The surface covered by this binder was a long, mostly helical stretch of XACb0070, a ribbon-helix-helix domain-containing protein. Leucines, alanines, valines and a few aromatic rings made up much of it, with charged side chains scattered among them. The binder, a 68-residue minibinder, lay against this stretch with two helices.

The target sequence was: MGDATRWTVNVAPETDIEVRTYLAQRGMKKGDLSRFIEESVKWRLLDLTLAEARAGFDDLSVDELDSLIEEAVADARKQ

The starting binder was: SKEIDYALADFLRSAKPIAAAKEKRVDELEADENTSDDELFNAKKAYLSTLRAMGSSWESLIAILAAQ

The predicted pose of the binder on its target:
Amino acid sequence: MGDATRWTVNVAPETDIEVRTYLAQRGMKKGDLSRFIEESVKWRLLDLTLAEARAGFDDLSVDELDSLIEEAVADARKQ
Amino acid sequence: SKEIDYALADFLRSAKPIAAAKEKRVDELEADENTSDDELFNAKKAYLSTLRAMGSSWESLIAILAAQ
Repeated sequence: MGDATRWTVNVAPETDIEVRTYLAQRGMKKGDLSRFIEESVKWRLLDLTLAEARAGFDDLSVDELDSLIEEAVADARKQ
Repeated sequence: SKEIDYALADFLRSAKPIAAAKEKRVDELEADENTSDDELFNAKKAYLSTLRAMGSSWESLIAILAAQ
């Protein structure tokens, strides 16, 4: 089973040099670029999606949520 | 019968404190110098999962109310 998906991306030359220099200085082996990229992307994606989820939720306070639920219950009982 | 799902509303009311507790846990781990990256990553994923579940439940409740 092909467990990995292959990406082809363009990066700025200075970014390429900085990343490769960083990894070489730490004595990292072949494959470490892919691991570094995957870990970096996973963290960036998690932080972005968490921030988005929080923003949508911050539109509803505890009091507003409770008020909406109480209104829905009251409306249901009127029928 | 009414189309409002009382179980869904009760879920949302109870889920708010759970989400707050998970937010507090993330904040504690961020402040702790000894927290590993894996520990923090997992705590943030758990918090995200809770927020997503609440969002889905809220969308379902809104749809039910709009159908009234």

All structures and outcomes here were computed rather than measured, and real binding may differ. Each trial added mutations to the reference, meaning the best design up to that point, and was judged against it. Mutations were always in the binder.

With Leu48Arg/Leu65Phe engineered into the starting design, the target was predicted to find it a far looser partner. Both positions lay on the binder's second helix, where Leu48 had rested against target Thr49 and Leu50, and Leu65 against target Ala72. The variant could not be placed reliably, so its new contacts were unknown. A charge in a largely nonpolar patch and a bulky ring in place of a leucine were both plausible liabilities.

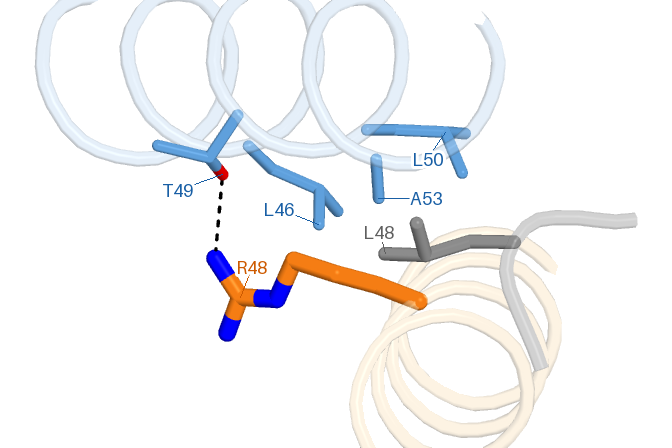
Binder mutation Leu48Arg, with the old side chain in gray, the new one in orange, and target Leu46, Thr49, Leu50 and Ala53 in blue. The close-ups each come from a single predicted structure, whose polar contacts are dashed; some don't hold up in repeat predictions, and the text doesn't count them.

Once Asp37Met/Leu51Met was made, the modelled interaction was undermined. Binder Asp37 had only grazed target Trp43, whereas binder Leu51 had nestled among target Ala53, Arg54 and Phe57. No dependable arrangement emerged for the variant. I suspected position 51, where flexible methionine might fill the site less well than branched leucine, but the mutations were not separated.

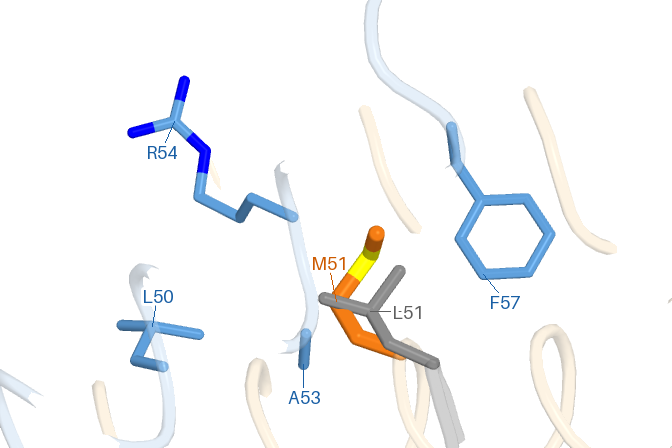
Binder Leu51Met beside target Leu50, Ala53, Arg54 and Phe57.

The computed effect of Lys44His/Leu51Ala was a large reduction in target engagement. Binder Lys44 had done two jobs, lying along target Leu46 and Leu50 while forming a salt bridge with target Asp47. Histidine is shorter and mostly neutral, and alanine at 51 would leave much of the leucine's space empty. Either could have mattered, though the variant's position was too uncertain to check.

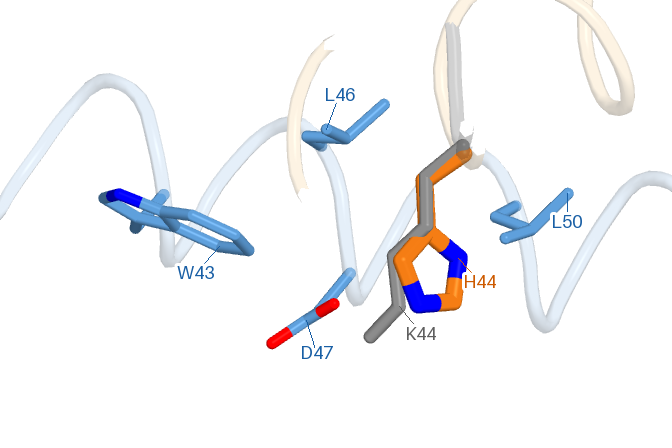
Binder Lys44His, overlaid on the reference pose, with target Trp43, Leu46, Asp47 and Leu50.

According to the model, Lys2Tyr/Leu51Tyr probably impaired recognition of the target. Binder Lys2, at the start of the first helix, had touched target Ala76 and Gln79. Without a trustworthy complex, I could not locate either tyrosine. A ring at 51 may have been awkward beside target Phe57, even though it preserved some nonpolar bulk.

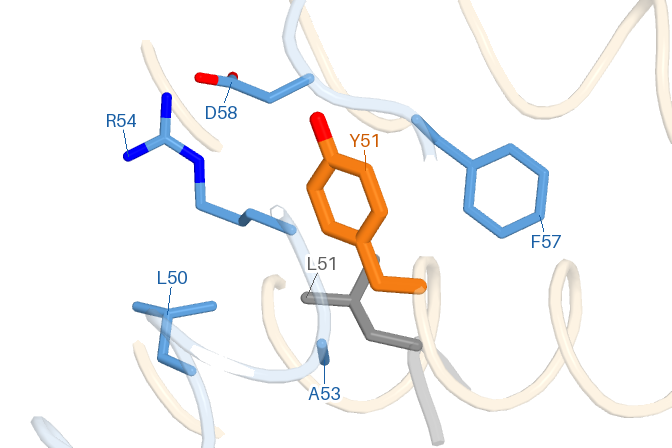
Binder Leu51Tyr with target Leu50, Ala53, Arg54, Phe57 and Asp58.

The predicted grip of the Leu48Met variant on the target loosened. Here a single, conservative mutation was enough to leave the binding geometry in doubt. Since methionine is also hydrophobic, I inferred that the surface formed by target Thr49 and Leu50 favored the branched shape of leucine as well as its nonpolar character.

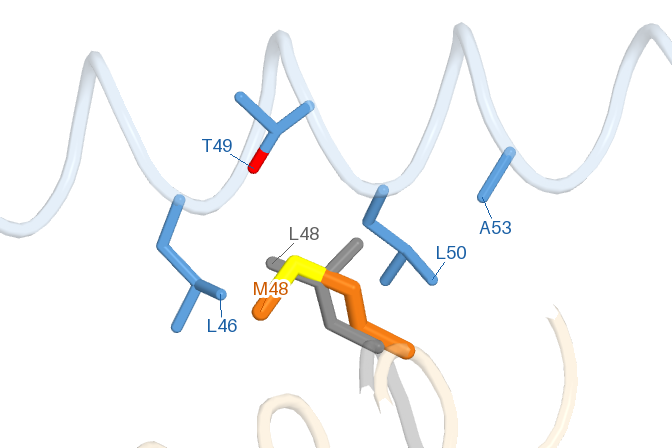
Binder Leu48Met near target Leu46, Thr49, Leu50 and Ala53.

The next trial assessed Arg13Lys/Leu40Phe, whose binding was computed to be much weaker than that of the reference. Binder Arg13 had leaned on target Ile69 and paired with target Glu70, while binder Leu40 had met target Trp43. Lysine keeps the charge but changes its reach, and phenylalanine stays nonpolar but is larger and flatter. With no convincing placement of the variant, the contacts did not explain so large a loss.

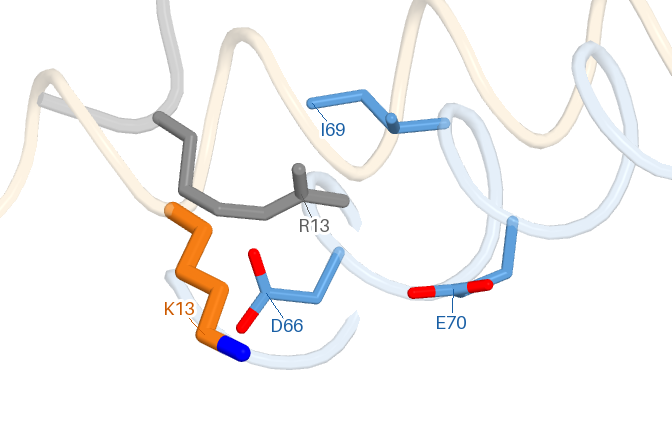
Binder Arg13Lys, superposed on the reference pose, with target Asp66, Ile69 and Glu70.

A binder carrying Lys2Glu/Glu23Leu was expected to make a much looser partner for the target. Binder Glu23 had formed a salt bridge with target Arg54, which leucine cannot do. Glutamate at position 2 also reversed a charge near the target's rather acidic final helix. Both changes looked electrostatically unfavorable, although the model offered no firm structure to support that reading.

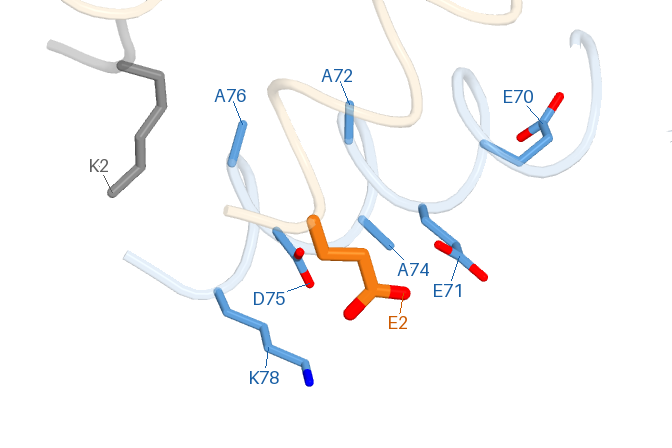
Binder Lys2Glu, laid onto the reference pose, with target residues including Glu71, Asp75, Ala76 and Lys78.

After Lys45Arg/Leu51Lys was introduced, the predicted interaction was severely undermined. Binder Lys45 had contacted target Leu46, and arginine was a fairly mild replacement. Lysine at 51 seemed the likelier problem, since burying a charge between target Ala53 and Phe57, next to the positive Arg54, should be costly. The variant's own contacts could not be established.

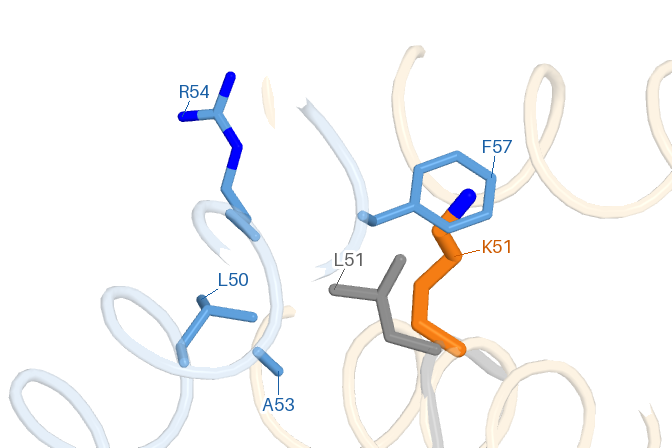
Binder Leu51Lys, overlaid on the reference pose, among target Leu50, Ala53, Arg54 and Phe57.

With Met54Lys alone, modelled engagement of the target fell sharply. Binder Met54 had lain against the ring of target Phe57, a natural partner for its polarizable, uncharged side chain. Lysine is of similar length but ends in a charge that prefers water. That probably explained the loss, and why the variant found no well-defined position.

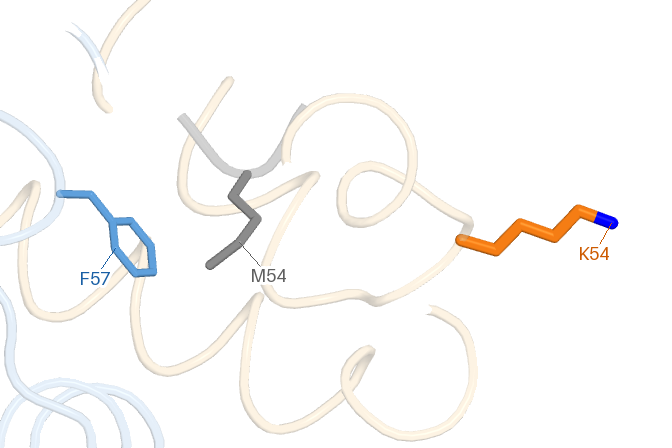
Binder Met54Lys, superposed on the reference pose, next to target Phe57.

Lys2Glu/Phe41Glu, by the model's account, probably impaired recognition a great deal. Binder Phe41 had spread across target Lys42, Trp43 and Leu46 at one end of the interface, and a small, charged glutamate would be a poor substitute for that ring. However, the charge reversal at binder position 2 came with it, and the complex was too uncertain to apportion blame.

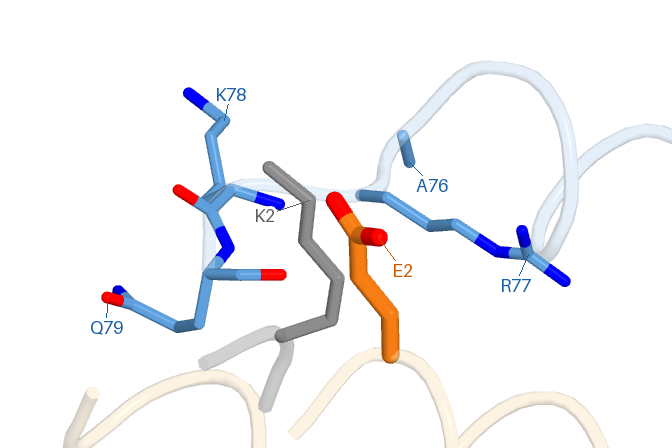
Binder Lys2Glu with target Ala76, Arg77, Lys78 and Gln79.

In the Lys16Leu/Leu40Lys variant, the computed grip on the target loosened greatly. Binder Lys16 had touched target Val62 and Leu65, so leucine was chemically reasonable there. Lysine at 40, in contrast, replaced a nonpolar partner of target Trp43 with a charged one. I leaned toward that explanation, but no reliable structure resulted and Lys16Leu was not tested alone.

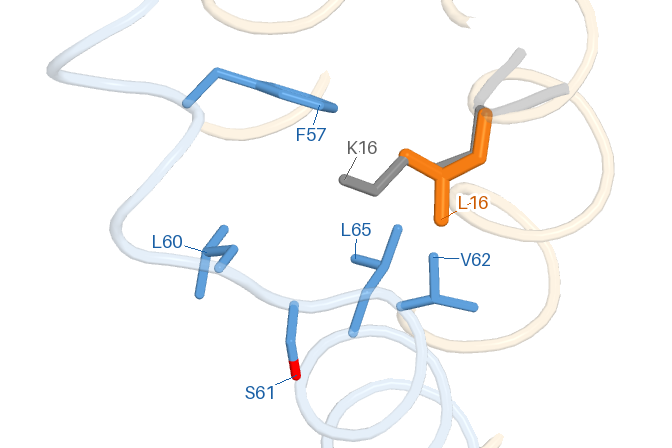
Binder Lys16Leu, laid onto the reference pose, with target Phe57, Leu60, Val62 and Leu65.

The next trial assessed Lys16Met, whose binding was predicted to be stronger than that of the reference. Methionine kept the contacts with target Val62 and Leu65 and added one with target Asp66. The lysine had presumably been useful mainly for its hydrocarbon stem, and methionine offered similar reach without bringing a charge to that nonpolar patch. This variant became the reference.

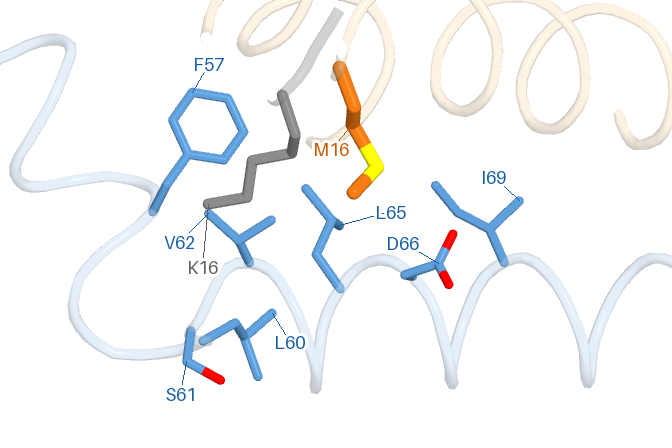
Binder Lys16Met with target residues including Val62, Leu65, Asp66 and Ile69.

With Ala46Ser/Trp58Leu built into that design, the target was predicted to find it a tighter partner. Binder position 46 made no persistent target contact as either residue. Binder Trp58 had covered target Leu60, Leu65 and Leu68, whereas the smaller leucine met target Phe57 and Leu65. Elsewhere, the binder's own Leu65 picked up target Glu71, and binder Met16 lost target Val62. Removing the large ring may have let the helices settle differently, though a contribution from the serine could not be excluded. Both mutations were carried forward.

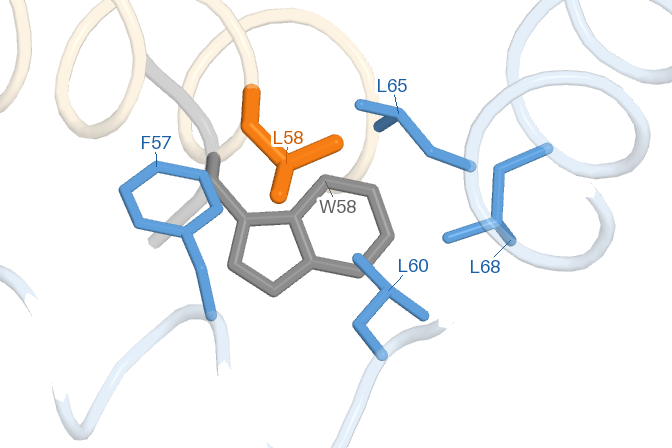
Binder Trp58Leu among target Phe57, Leu60, Leu65 and Leu68.

Once Leu51Val/Arg52Tyr was made, the modelled interaction was badly undermined. Valine still reached target Ala53, Arg54 and Phe57, and the tyrosine rested on target Ala53, where the arginine had merely brushed target Thr49. The losses appeared farther along the helix, as binder Lys44 parted from target Leu50 and binder Lys45 from target Leu46. The new pair may have shifted how the second helix sat, a reminder to look beyond the mutated site.

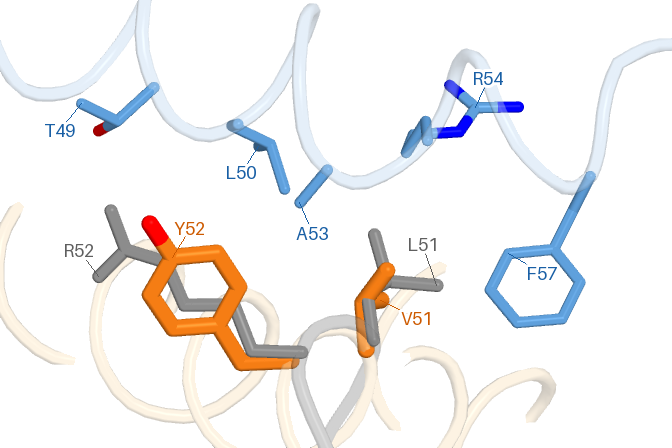
Binder Leu51Val/Arg52Tyr with target Thr49, Leu50, Ala53, Arg54 and Phe57.

The effect of Lys44Met/Leu61Arg was a steep drop in predicted engagement. Methionine at 44 could in principle still cover target Leu46 and Leu50, but could not form the salt bridge to target Asp47. Arginine at 61 put a charge where the binder's leucine had lain against target Ile69 and Ala72. Both were credible causes, and the variant's placement remained unresolved.

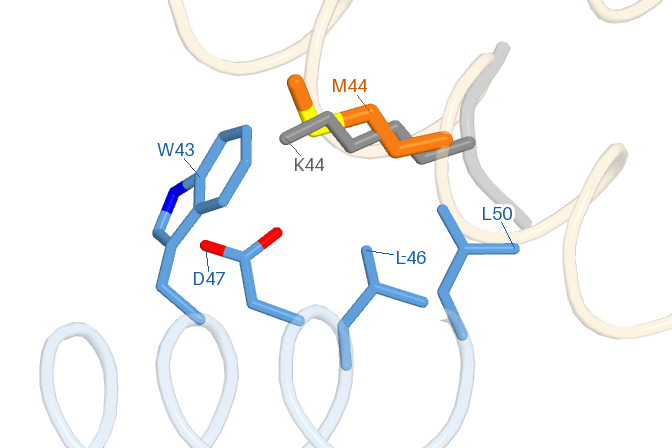
Binder Lys44Met, overlaid on the reference pose, with target Trp43, Leu46, Asp47 and Leu50.

According to the model, Asp5Val/Leu58Val probably enhanced recognition by a wide margin. Binder Asp5 had hardly reached target Ala72 and Ala76, while valine sat against both and against target Val73 as well. That small nonpolar patch should suit a compact hydrocarbon much better than a carboxylate. At 58, valine exchanged target Phe57 and Leu65 for target Leu60, and binder Met16 regained target Val62. Position 5 offered the more obvious explanation, but the gain belonged to the pair, and both entered the reference.

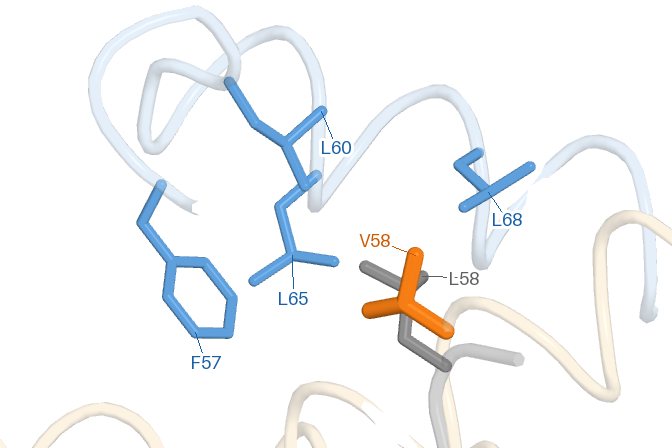
Binder Leu58Val near target Phe57, Leu60, Leu65 and Leu68.

The expected grip of the Phe41Met/Leu51Gln variant loosened drastically. Methionine at 41 retained target Trp43 but gave up target Lys42 and Leu46. Glutamine at 51 retained target Phe57 but gave up target Ala53 and Arg54. A narrower side chain at one site and a polar one at the other had apparently thinned the packing in two places at once.

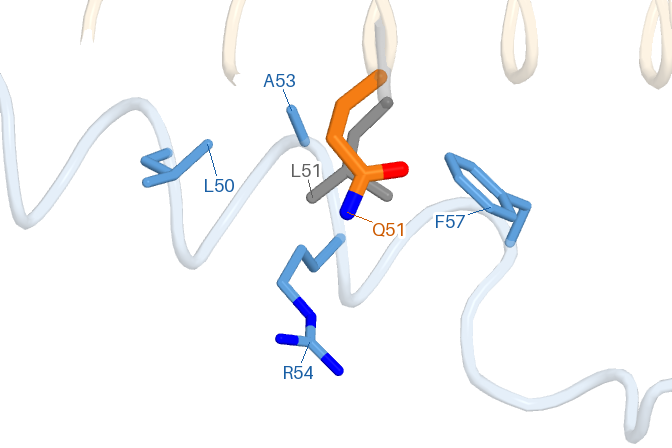
Binder Leu51Gln beside target Leu50, Ala53, Arg54 and Phe57.

The next trial assessed Lys44Tyr, whose computed binding was far weaker than that of the reference. The tyrosine kept target Leu46 and Leu50 and added target Trp43, and binder Leu48 even gained target Leu46. The salt bridge with target Asp47, however, was gone. I inferred that extra packing could not replace that charge pair, which also fitted the histidine and methionine variants at this position.

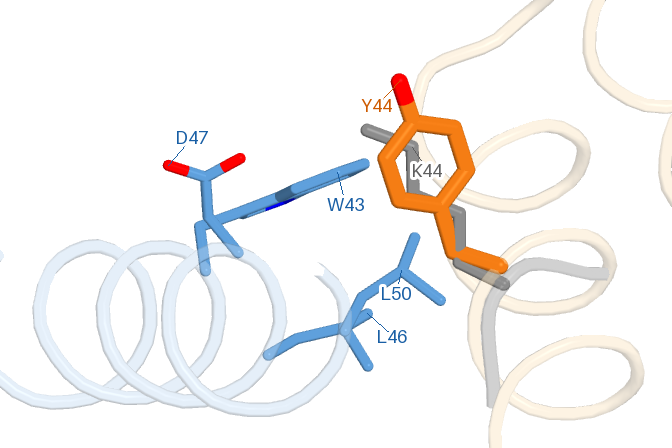
Binder Lys44Tyr with target Trp43, Leu46, Asp47 and Leu50.

The best design overall was therefore Asp5Val/Lys16Met/Ala46Ser/Trp58Val, which ranked far above the start and had a confidently predicted interface. Its sequence was: SKEIVYALADFLRSAMPIAAAKEKRVDELEADENTSDDELFNAKKSYLSTLRAMGSSVESLIAILAAQ

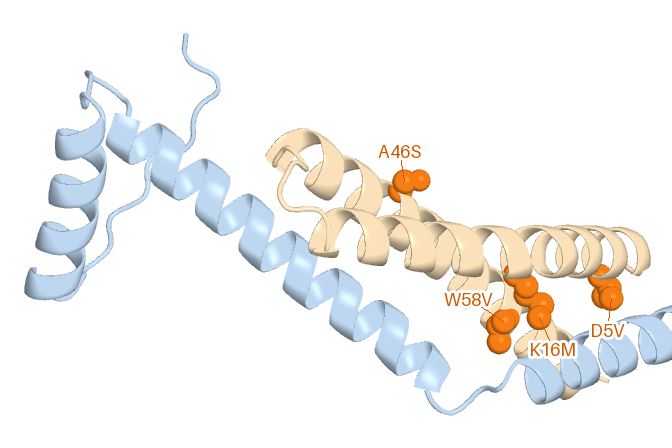
The whole final complex, with the target in pale blue, the binder in pale orange, and the side chains that differ from the start as orange spheres.

Taken together, the predictions favored a well-fitted nonpolar face along the binder's second helix: Leu40 and Phe41 around target Trp43, Leu48 on target Thr49 and Leu50, and Leu51 and Met54 around target Phe57. Single mutations supported leucine over methionine at 48 and methionine over lysine at 54. Every variant that replaced binder Leu51 ranked lower, though each carried a second mutation. Among the charges, the clearest preference was for binder Lys44 opposite target Asp47, with less direct support for binder Glu23 opposite target Arg54.

Toward the target's C-terminal end, the predictions favored modestly sized hydrophobic side chains: methionine at 16 against target Val62 and Leu65 and, as a pair, valine at 5 against target Ala72, Val73 and Ala76 with valine at 58 against target Leu60. What they suggested avoiding was new charge on the nonpolar face, reshaping the binder's central leucines, and trading the salt bridge at 44 for a larger contact surface.